# Side-chain swaps in a nanobody against an acyl carrier protein

The target is an acyl carrier protein from Nitrospirota.

Target sequence: MAPDLTIAERIRTELAKRLKRDVSAIQPHHSLRNDLGLDSADAIELVFYLEEAFDFEVPDLDFRKFTTVSEVIAYVEGRLKTA

Starting nanobody, numbered sequentially along the chain: QVQLVESGGRLVQTGGSLRLSCAASGDIFSIIAMGWFRQAPGKEREFVAAIKLSNGNEYYADSVAGRFTISRDNAKNTVALQMNSLKPEDTAIYYCAALVRSPDYGVETYWGQGTQVTVSS

Co-folded model of the target and the binder:
């Protein structure tokens, strides 16, 4: 049976993979910069991942609107509701 | 596998211009974007500029907007960074980066070895 992961599960799993951490260590309230240690290069890479994985465009690659894991999840969920 | 080779870094005076180049080879058809990052000693990597290969859209950090221009030669899988009105603050190692689509894991970033740019007073 193919995994049918929620948007939240997919995003947390990707962050866990990139940070080489268990997915349980990636919580919705975590700050991308302050808790997870993402720098600007990591943030740009995340934006490109979201665009490819979920098939939408983030205007101007504006990663600054994403402060926490939950904000990334909410953004993607909002974008996919209008599809 | 993607390999990136940067060139063009050198010493220039404040106000001068410099053109960096980056050639991609290997599994190039999976590249979705190319760009430049830079790192000065003791600082974290800083985004400089990027270009999306699907539509040619260009993106710049605020610190370089209006002074730097990224461009791509599709026939040669080469991107260039034209740097004008250089300031001492632009001194750094400049790294070419390629974002590559992976069928299993989404997106992976490949990095060049870097080219040193030094802007003297």
């Amino acid at each position: 049976m193919a995994p049918d992961l929620t948007i939240a599960e997919r995003i947390r799993t990707e962050l866990a993979k990139r940070l080489k951490r268990d997915v349980s260590a990636i919580q919705p309230h975590h700050s991308l910069r302050n808790d997870l240690g993402l720098d600007s290069a990591d943030a740009i890479e995340l934006v490109f991942y979201l665009e490819e994985a979920f098939d939408f465009e983030v205007p101007d690659l504006d990663f600054r609107k994403f402060t926490t894991v939950s904000e990334v999840i909410a953004y993607v969920e909002g974008r996919l509701k209008t599809a | 596998q993607v390999q990136l080779v940067e060139s063009g870094g050198r010493l220039v005076q404040t106000g001068g211009s410099l053109r960096l180049s980056c050639a991609a080879s290997g599994d190039i058809f999976s590249i979705i974007a190319m760009g430049w990052f830079r790192q000065a000693p003791g600082k974290e990597r800083e985004f400089v500029a990027a270009i999306k290969l699907s539509n040619g859209n260009e993106y710049y950090a605020d610190s370089v907007a209006g002074r730097f221009t990224i461009s791509r030669d599709n026939a040669k899988n080469t991107v260039a960074l034209q740097m004008n009105s250089l300031k001492p603050e632009d001194t750094a190692i400049y790294y070419c980066a390629a974002l590559v689509r992976s069928p299993d894991y989404g997106v992976e970033t490949y990095w060049g070895q870097g080219t040193q740019v030094t802007v003297s007073s």

All structures and effects on binding here come from computation, not experiment.

## Ile31→Leu

Q: If Ile31→Leu were the only difference from the starting design, would predicted binding remain the same?

A: Yes, about the same. Neither side chain at this CDR1 position keeps steady contact with the target. Binder Lys52 loses its salt bridge to target Glu57 without evident cost, and the starting sequence remains the working design.

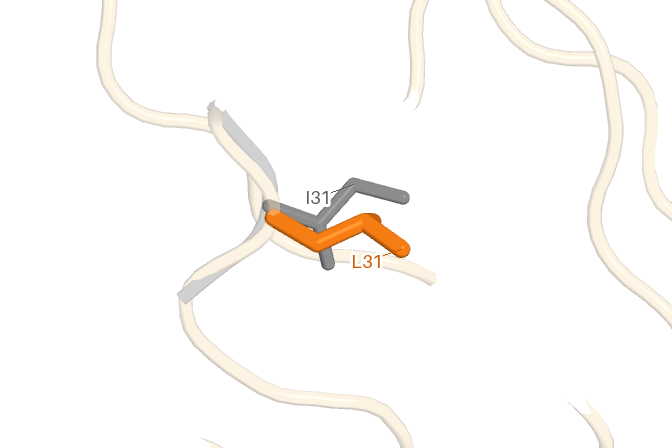
Ile31→Leu, with no target residue near enough to draw; close-ups show the old side chain in gray, the new in orange and target residues in blue. Dashes in these pictures mark polar contacts in a single prediction; only those that persist from model to model count as bonds in the text.

## Asn55→Arg and Tyr59→Phe

Q: Are these CDR2 swaps harmful or helpful?

A: Neither, the prediction suggests. Asn55 only grazes target Glu57, while arginine forms a salt bridge with it. Phe59 rests against target Asp60 and Leu61 just as tyrosine does, so the hydroxyl seems dispensable. The pair is not kept.

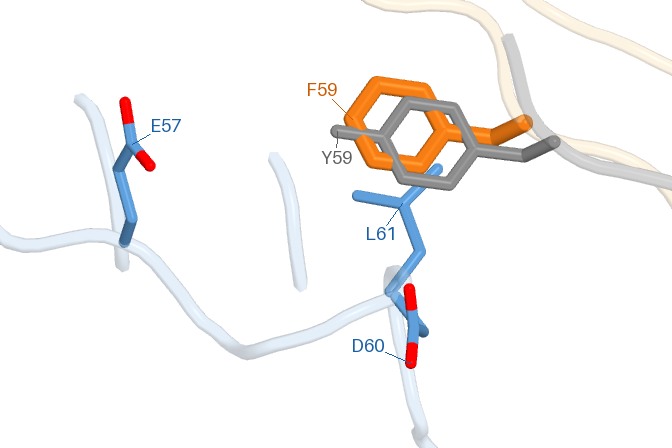
Tyr59→Phe, with target Glu57, Asp60 and Leu61.

## Tyr59→Arg and Leu99→Ile

Q: If both swaps were made, would predicted binding suffer?

A: No, it would improve, and this mutant becomes the working design. In CDR2, Arg59 trades the ring's packing for salt bridges to target Glu51 and Asp60 and a hydrogen bond to the target's Val58 backbone. In CDR3, Ile99 keeps leucine's contact with target Phe48 and also reaches target Glu45. Either swap could be responsible.

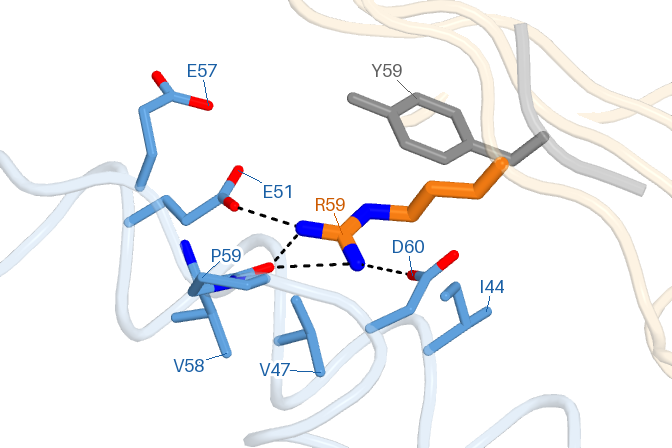
Tyr59→Arg, with target residues including Glu51, Val58 and Asp60.

## Val107→Arg and Thr109→Ile

Q: Is this CDR3 mutant worth synthesizing for tighter binding?

A: No, it is predicted to bind far worse and is dropped. Arg107 retains valine's contact with target Tyr49, adding packing with target Glu45 and a salt bridge to target Glu52. Ile109 touches target Ala41 and bonds to Glu45 through the backbone, but lacks threonine's hydroxyl. That loss or arginine's bulk may hurt, though the swaps cannot be separated.

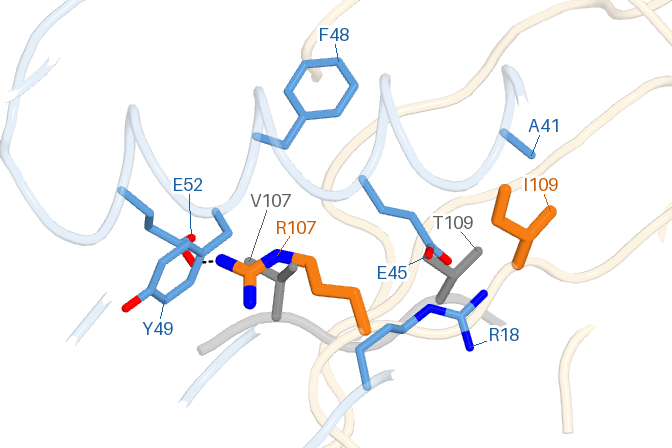
Val107→Arg and Thr109→Ile, with target residues including Glu45, Tyr49 and Glu52.

## Arg59→Gly and Arg101→Lys

Q: With only these changes to the working design, would computed binding stay the same?

A: Yes, roughly, and neither is adopted. Gly59 gives up the salt bridges to target Glu51 and Asp60, while Lys101 in CDR3 preserves the one to target Glu52. Unless the swaps offset each other, Arg59's charge pairs contribute little and lysine can stand in at 101.

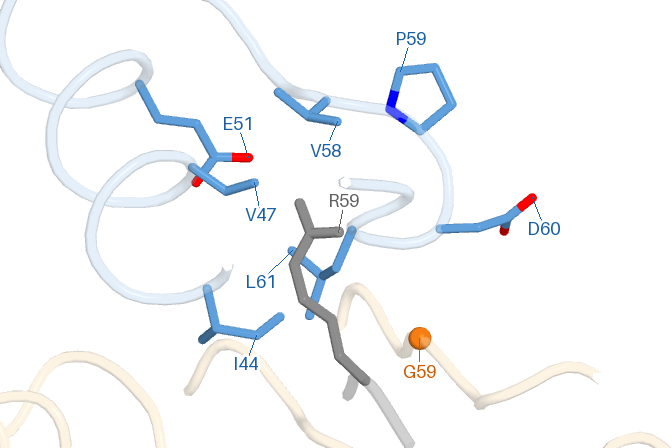
Arg59→Gly, with target residues including Glu51, Asp60 and Leu61.

## Asp104→Gly

Q: Does Asp104→Gly help or harm?

A: Neither, according to the prediction. This CDR3 aspartate forms a salt bridge with target Lys17, whereas glycine makes no lasting contact. The bridge is apparently worth little, as is common for charge pairs exposed to water. Asp104 stays.

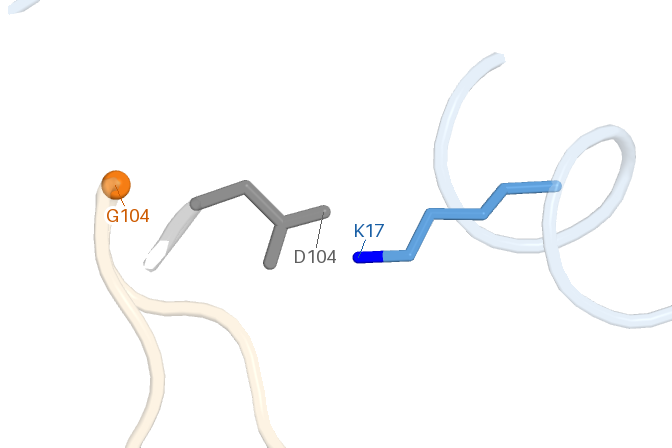
Asp104→Gly, with target Lys17.

## Tyr105→Trp and Thr109→Val

Q: Would modelled binding suffer from these CDR3 swaps?

A: Yes, it would, so both are discarded. Tyr105 brushes target Tyr49 and Ala53, but tryptophan finds no steady partner. Val109 still lies against target Glu45 without threonine's hydrogen bond, and the binder shifts its pose. Both mutants lacking the Thr109 hydroxyl fare badly, which suggests it matters, although each carries another swap.

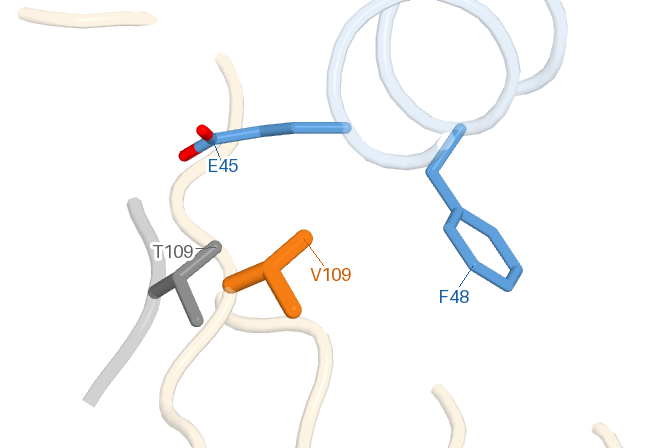
Thr109→Val, with target Glu45 and Phe48.

## Val107→Glu

Q: Is Val107→Glu worth making if the goal is tighter binding?

A: No, it is expected to bind worse, and valine stays. Glutamate keeps the contact with target Tyr49 and adds a salt bridge to target Arg18 and hydrogen bonds involving target Lys17 and Tyr49. Meanwhile, binder Arg101 stops packing against target Glu52. Stripping water from a charged group here may cost more than the new bonds repay.

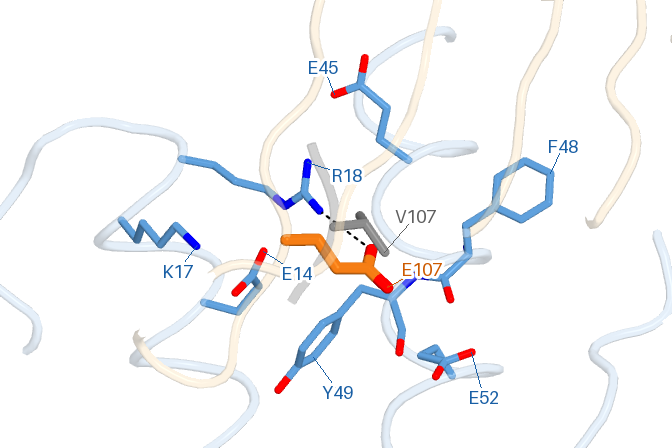
Val107→Glu, with target residues including Lys17, Arg18 and Tyr49.

## Ala50→Pro

Q: If Ala50→Pro were the sole change, would predicted binding remain the same?

A: Yes, essentially. This CDR2 alanine touches target Phe48, and proline reaches target Ile44 as well. Framework Arg45 also gains salt bridges to target Asp39 and Asp42. The contacts do not explain the lack of improvement, and the swap is left behind.

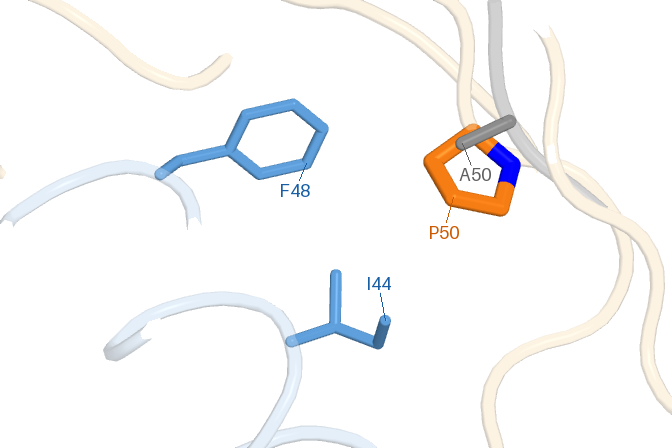
Ala50→Pro, with target Ile44 and Phe48.

## Gly106→Thr

Q: Is Gly106→Thr harmful or helpful?

A: Helpful, the prediction indicates, and it joins the working design. Glycine in CDR3 only skims target Glu14, Lys17 and Tyr49, while threonine settles against Glu14 and Lys17. Binder Thr109 gains a backbone hydrogen bond to target Glu45, and framework Trp111 meets target Ala41. The branched side chain may both fill space and steady the loop.

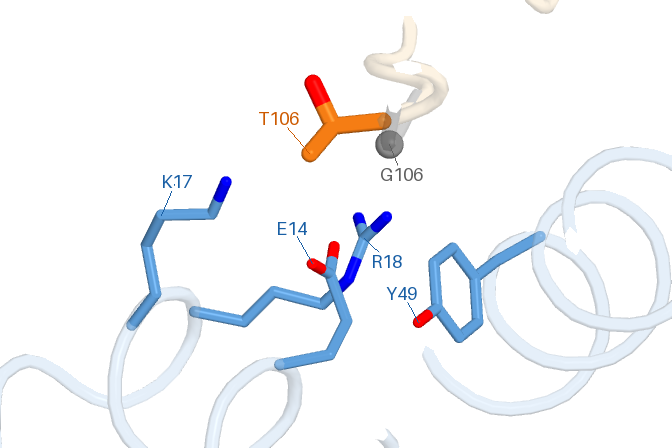
Gly106→Thr, with target Glu14, Lys17, Arg18 and Tyr49.

## Ile32→Ala

Q: If Ile32→Ala were made, would computed binding suffer?

A: Yes, it would weaken, so Ile32 is retained. Both CDR1 side chains touch target Glu52, but alanine offers less surface. Binder Lys52 also loses contact with target Phe48, and binder Thr106 with target Glu14, suggesting that isoleucine's bulk helps seat the other loops.

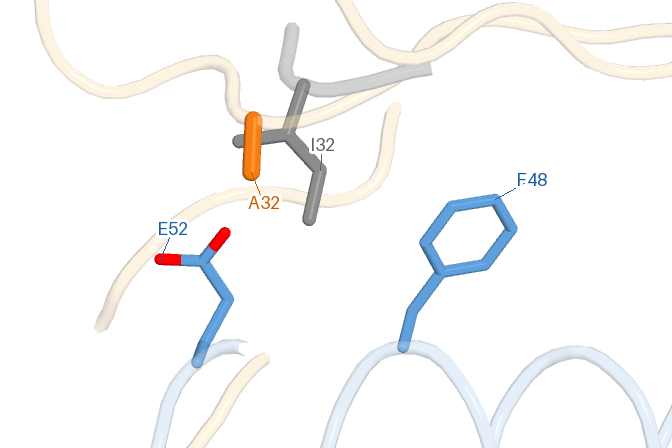
Ile32→Ala, with target Phe48 and Glu52.

## Arg101→Gly

Q: Would Arg101→Gly be worth synthesizing to tighten binding?

A: No, it is predicted to bind worse and is set aside. Glycine removes the salt bridge to target Glu52 and makes no steady contact of its own. Binder Lys52 picks up that glutamate, apparently without making up the loss.

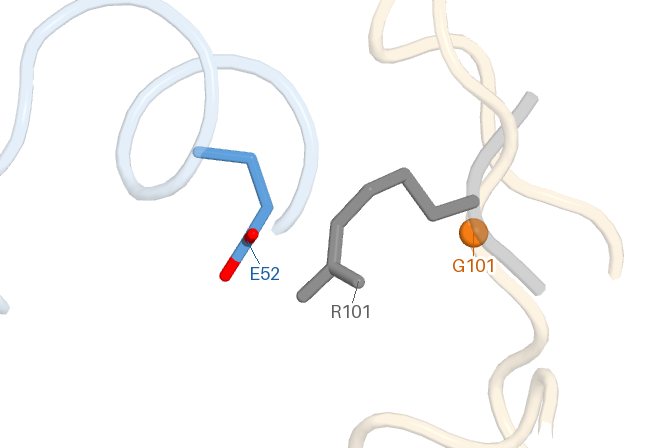
Arg101→Gly, with target Glu52.

## Arg59→Tyr

Q: If only Arg59→Tyr were changed, would modelled binding stay the same?

A: No, it would increase, and this mutant becomes the working design. The original tyrosine returns to lie against target Asp60 and Leu61, replacing the salt bridges to target Glu51 and Asp60. In CDR3, Asp104 and Tyr105 gain backbone hydrogen bonds with target Lys17 and Arg18, respectively. The earlier paired gain may therefore owe more to Ile99 than to Arg59, though Thr106 has since changed the context.

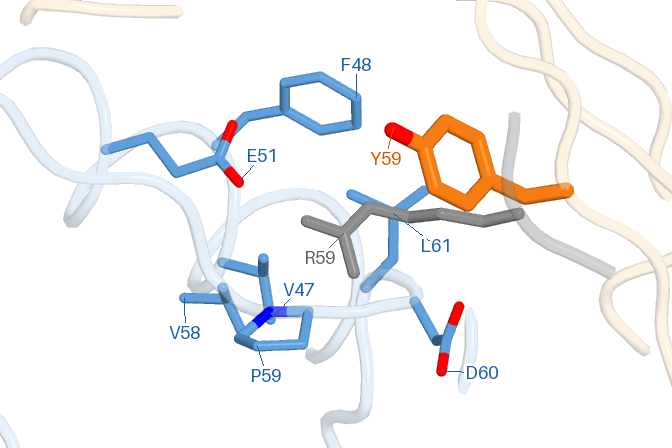
Arg59→Tyr, with target residues including Glu51, Asp60 and Leu61.

## Arg101→Leu

Q: Is Arg101→Leu helpful or harmful?

A: Very harmful in the prediction, and it is rejected. Leucine cannot replace the salt bridge to target Glu52, and the mutant yields no reliable bound arrangement. With lysine tolerated in a paired swap and glycine unfavorable, this position appears to need positive charge.

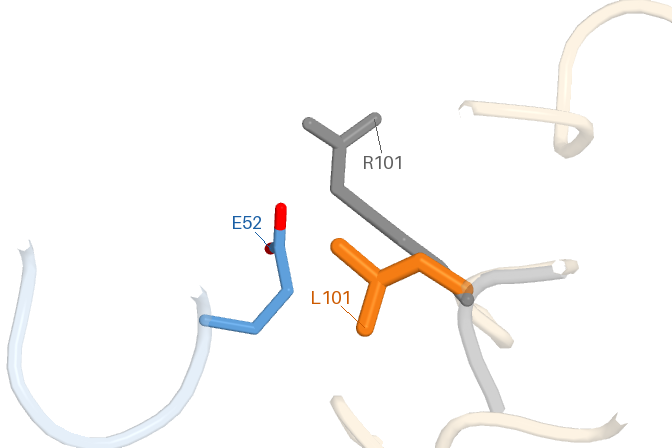
Arg101→Leu laid onto the working design's pose, with target Glu52.

## Lys52→Arg

Q: Would predicted binding suffer from Lys52→Arg?

A: No, it would hold steady. This CDR2 lysine leans on target Phe48 and pairs with target Glu51. Arginine keeps the Glu51 bridge and adds one to target Glu57, but leaves Phe48. The trade seems even, and lysine stays.

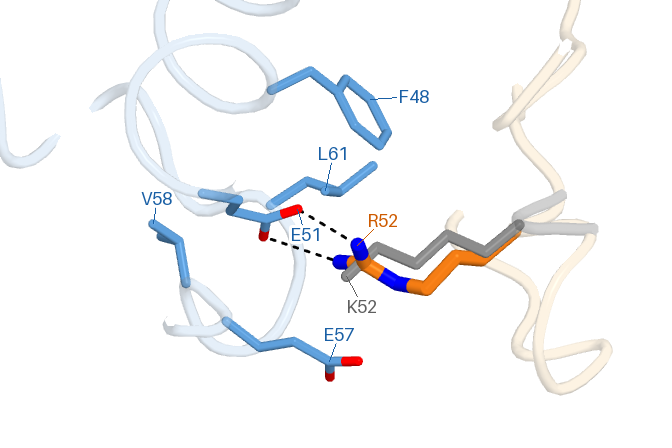
Lys52→Arg, with target residues including Phe48, Glu51 and Glu57.

## Ile31→Leu and Lys52→Arg

Q: Is this combination worth synthesizing for tighter binding?

A: Probably not, since computed binding looks unchanged. Binder position 31 still has no steady partner, and Arg52 again trades target Phe48 for Glu57 while holding Glu51. Swaps that are neutral separately remain so together, and the pair is not adopted.

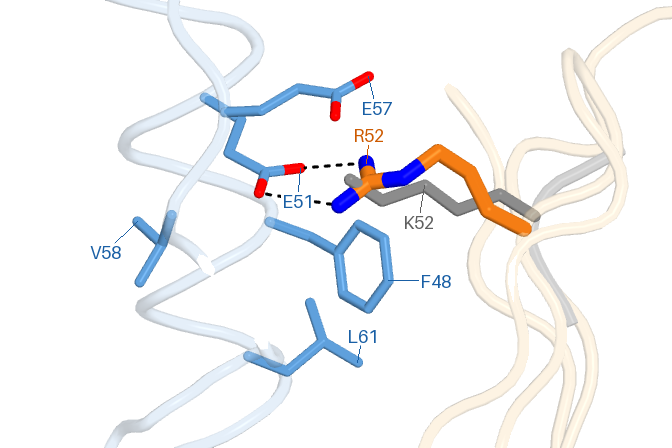
Lys52→Arg in the paired mutant, with target residues including Phe48, Glu51 and Glu57.

## Val107→Pro

Q: If Val107→Pro were the only difference, would predicted binding remain the same?

A: No, it would fall sharply, so valine stays. Valine nestles against target Phe48, Tyr49 and Glu52 and makes a backbone hydrogen bond to target Arg18. Proline keeps only the aromatic contacts, and the backbone bonds of binder Asp104 and Tyr105 disappear too. Its rigid ring and missing amide hydrogen probably disrupt this stretch of CDR3.

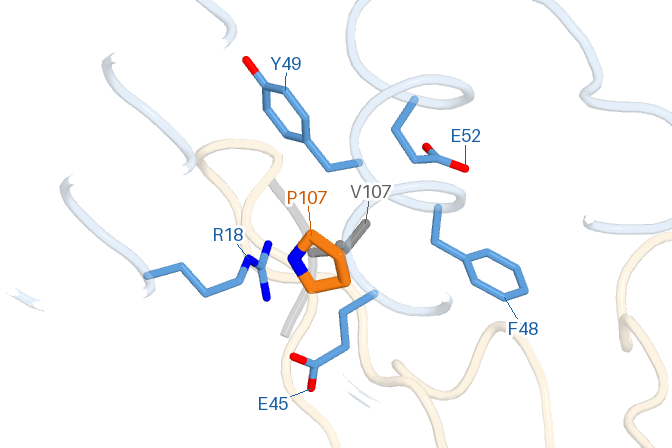
Val107→Pro, with target residues including Arg18, Phe48 and Tyr49.

## Tyr59→Asn and Ile99→Glu

Q: Are these swaps harmful or helpful?

A: Severely harmful, the prediction suggests, and neither is kept. No dependable complex emerges. Asparagine removes the ring that meets target Asp60 and Leu61, while glutamate puts a charge where isoleucine meets target Phe48, near acidic target Glu45. Since position 59 tolerates glycine in another pair, Glu99 is the likelier cause, but it is not tested alone.

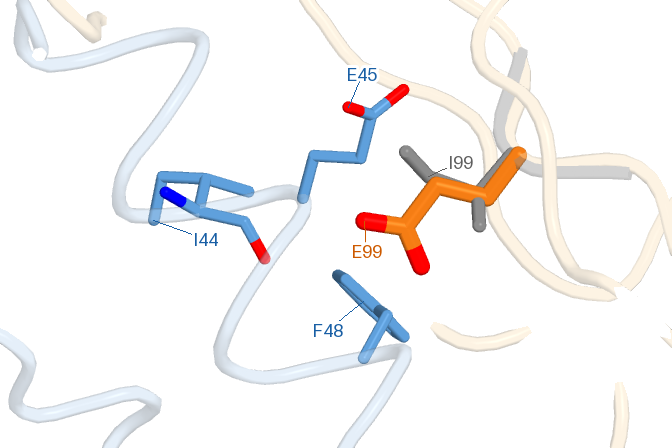
Ile99→Glu laid onto the working design's pose, with target Ile44, Glu45 and Phe48.

## The best design and what the target wants

The best design carries Leu99→Ile and Gly106→Thr, with Tyr59 restored. It is predicted to bind far better than the start, with moderate confidence in the modelled interface.

Final sequence: QVQLVESGGRLVQTGGSLRLSCAASGDIFSIIAMGWFRQAPGKEREFVAAIKLSNGNEYYADSVAGRFTISRDNAKNTVALQMNSLKPEDTAIYYCAAIVRSPDYTVETYWGQGTQVTVSS

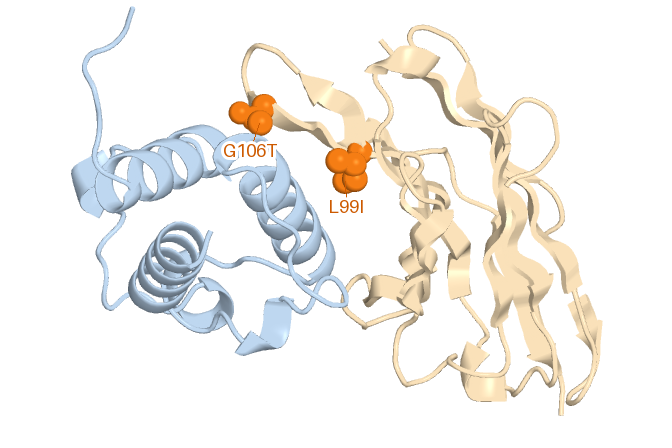
The whole final complex, with the target in pale blue, the binder in pale orange and side chains that differ from the start as orange spheres.

The predictions favor nonpolar cover for target Phe48 and Tyr49, supplied by binder Ala33, Ile99 and Val107, with Ile32 lending bulk beside target Glu52. Framework Phe37, Phe47 and Trp111 cover target Ala41 and Ile44, while framework Glu44 and Arg45 pair with target Arg33 and Asp39, though none of these framework residues is varied.

Among polar contacts, the predictions favor a positive side chain at binder 101 for target Glu52, either lysine or arginine at binder 52 for target Glu51, and probably threonine at 109 for target Glu45. They also prefer an aromatic ring at 59 against target Asp60 and Leu61, and threonine at 106, which ends up against target Tyr49 and Glu52 in a loop that bonds through its backbone to target Lys17 and Arg18.

They argue against charge or proline at binder 107, an uncharged residue at 101, shrinking Ile32 and probably an acid at 99. Extra salt bridges alone bring no dependable gain in predicted binding.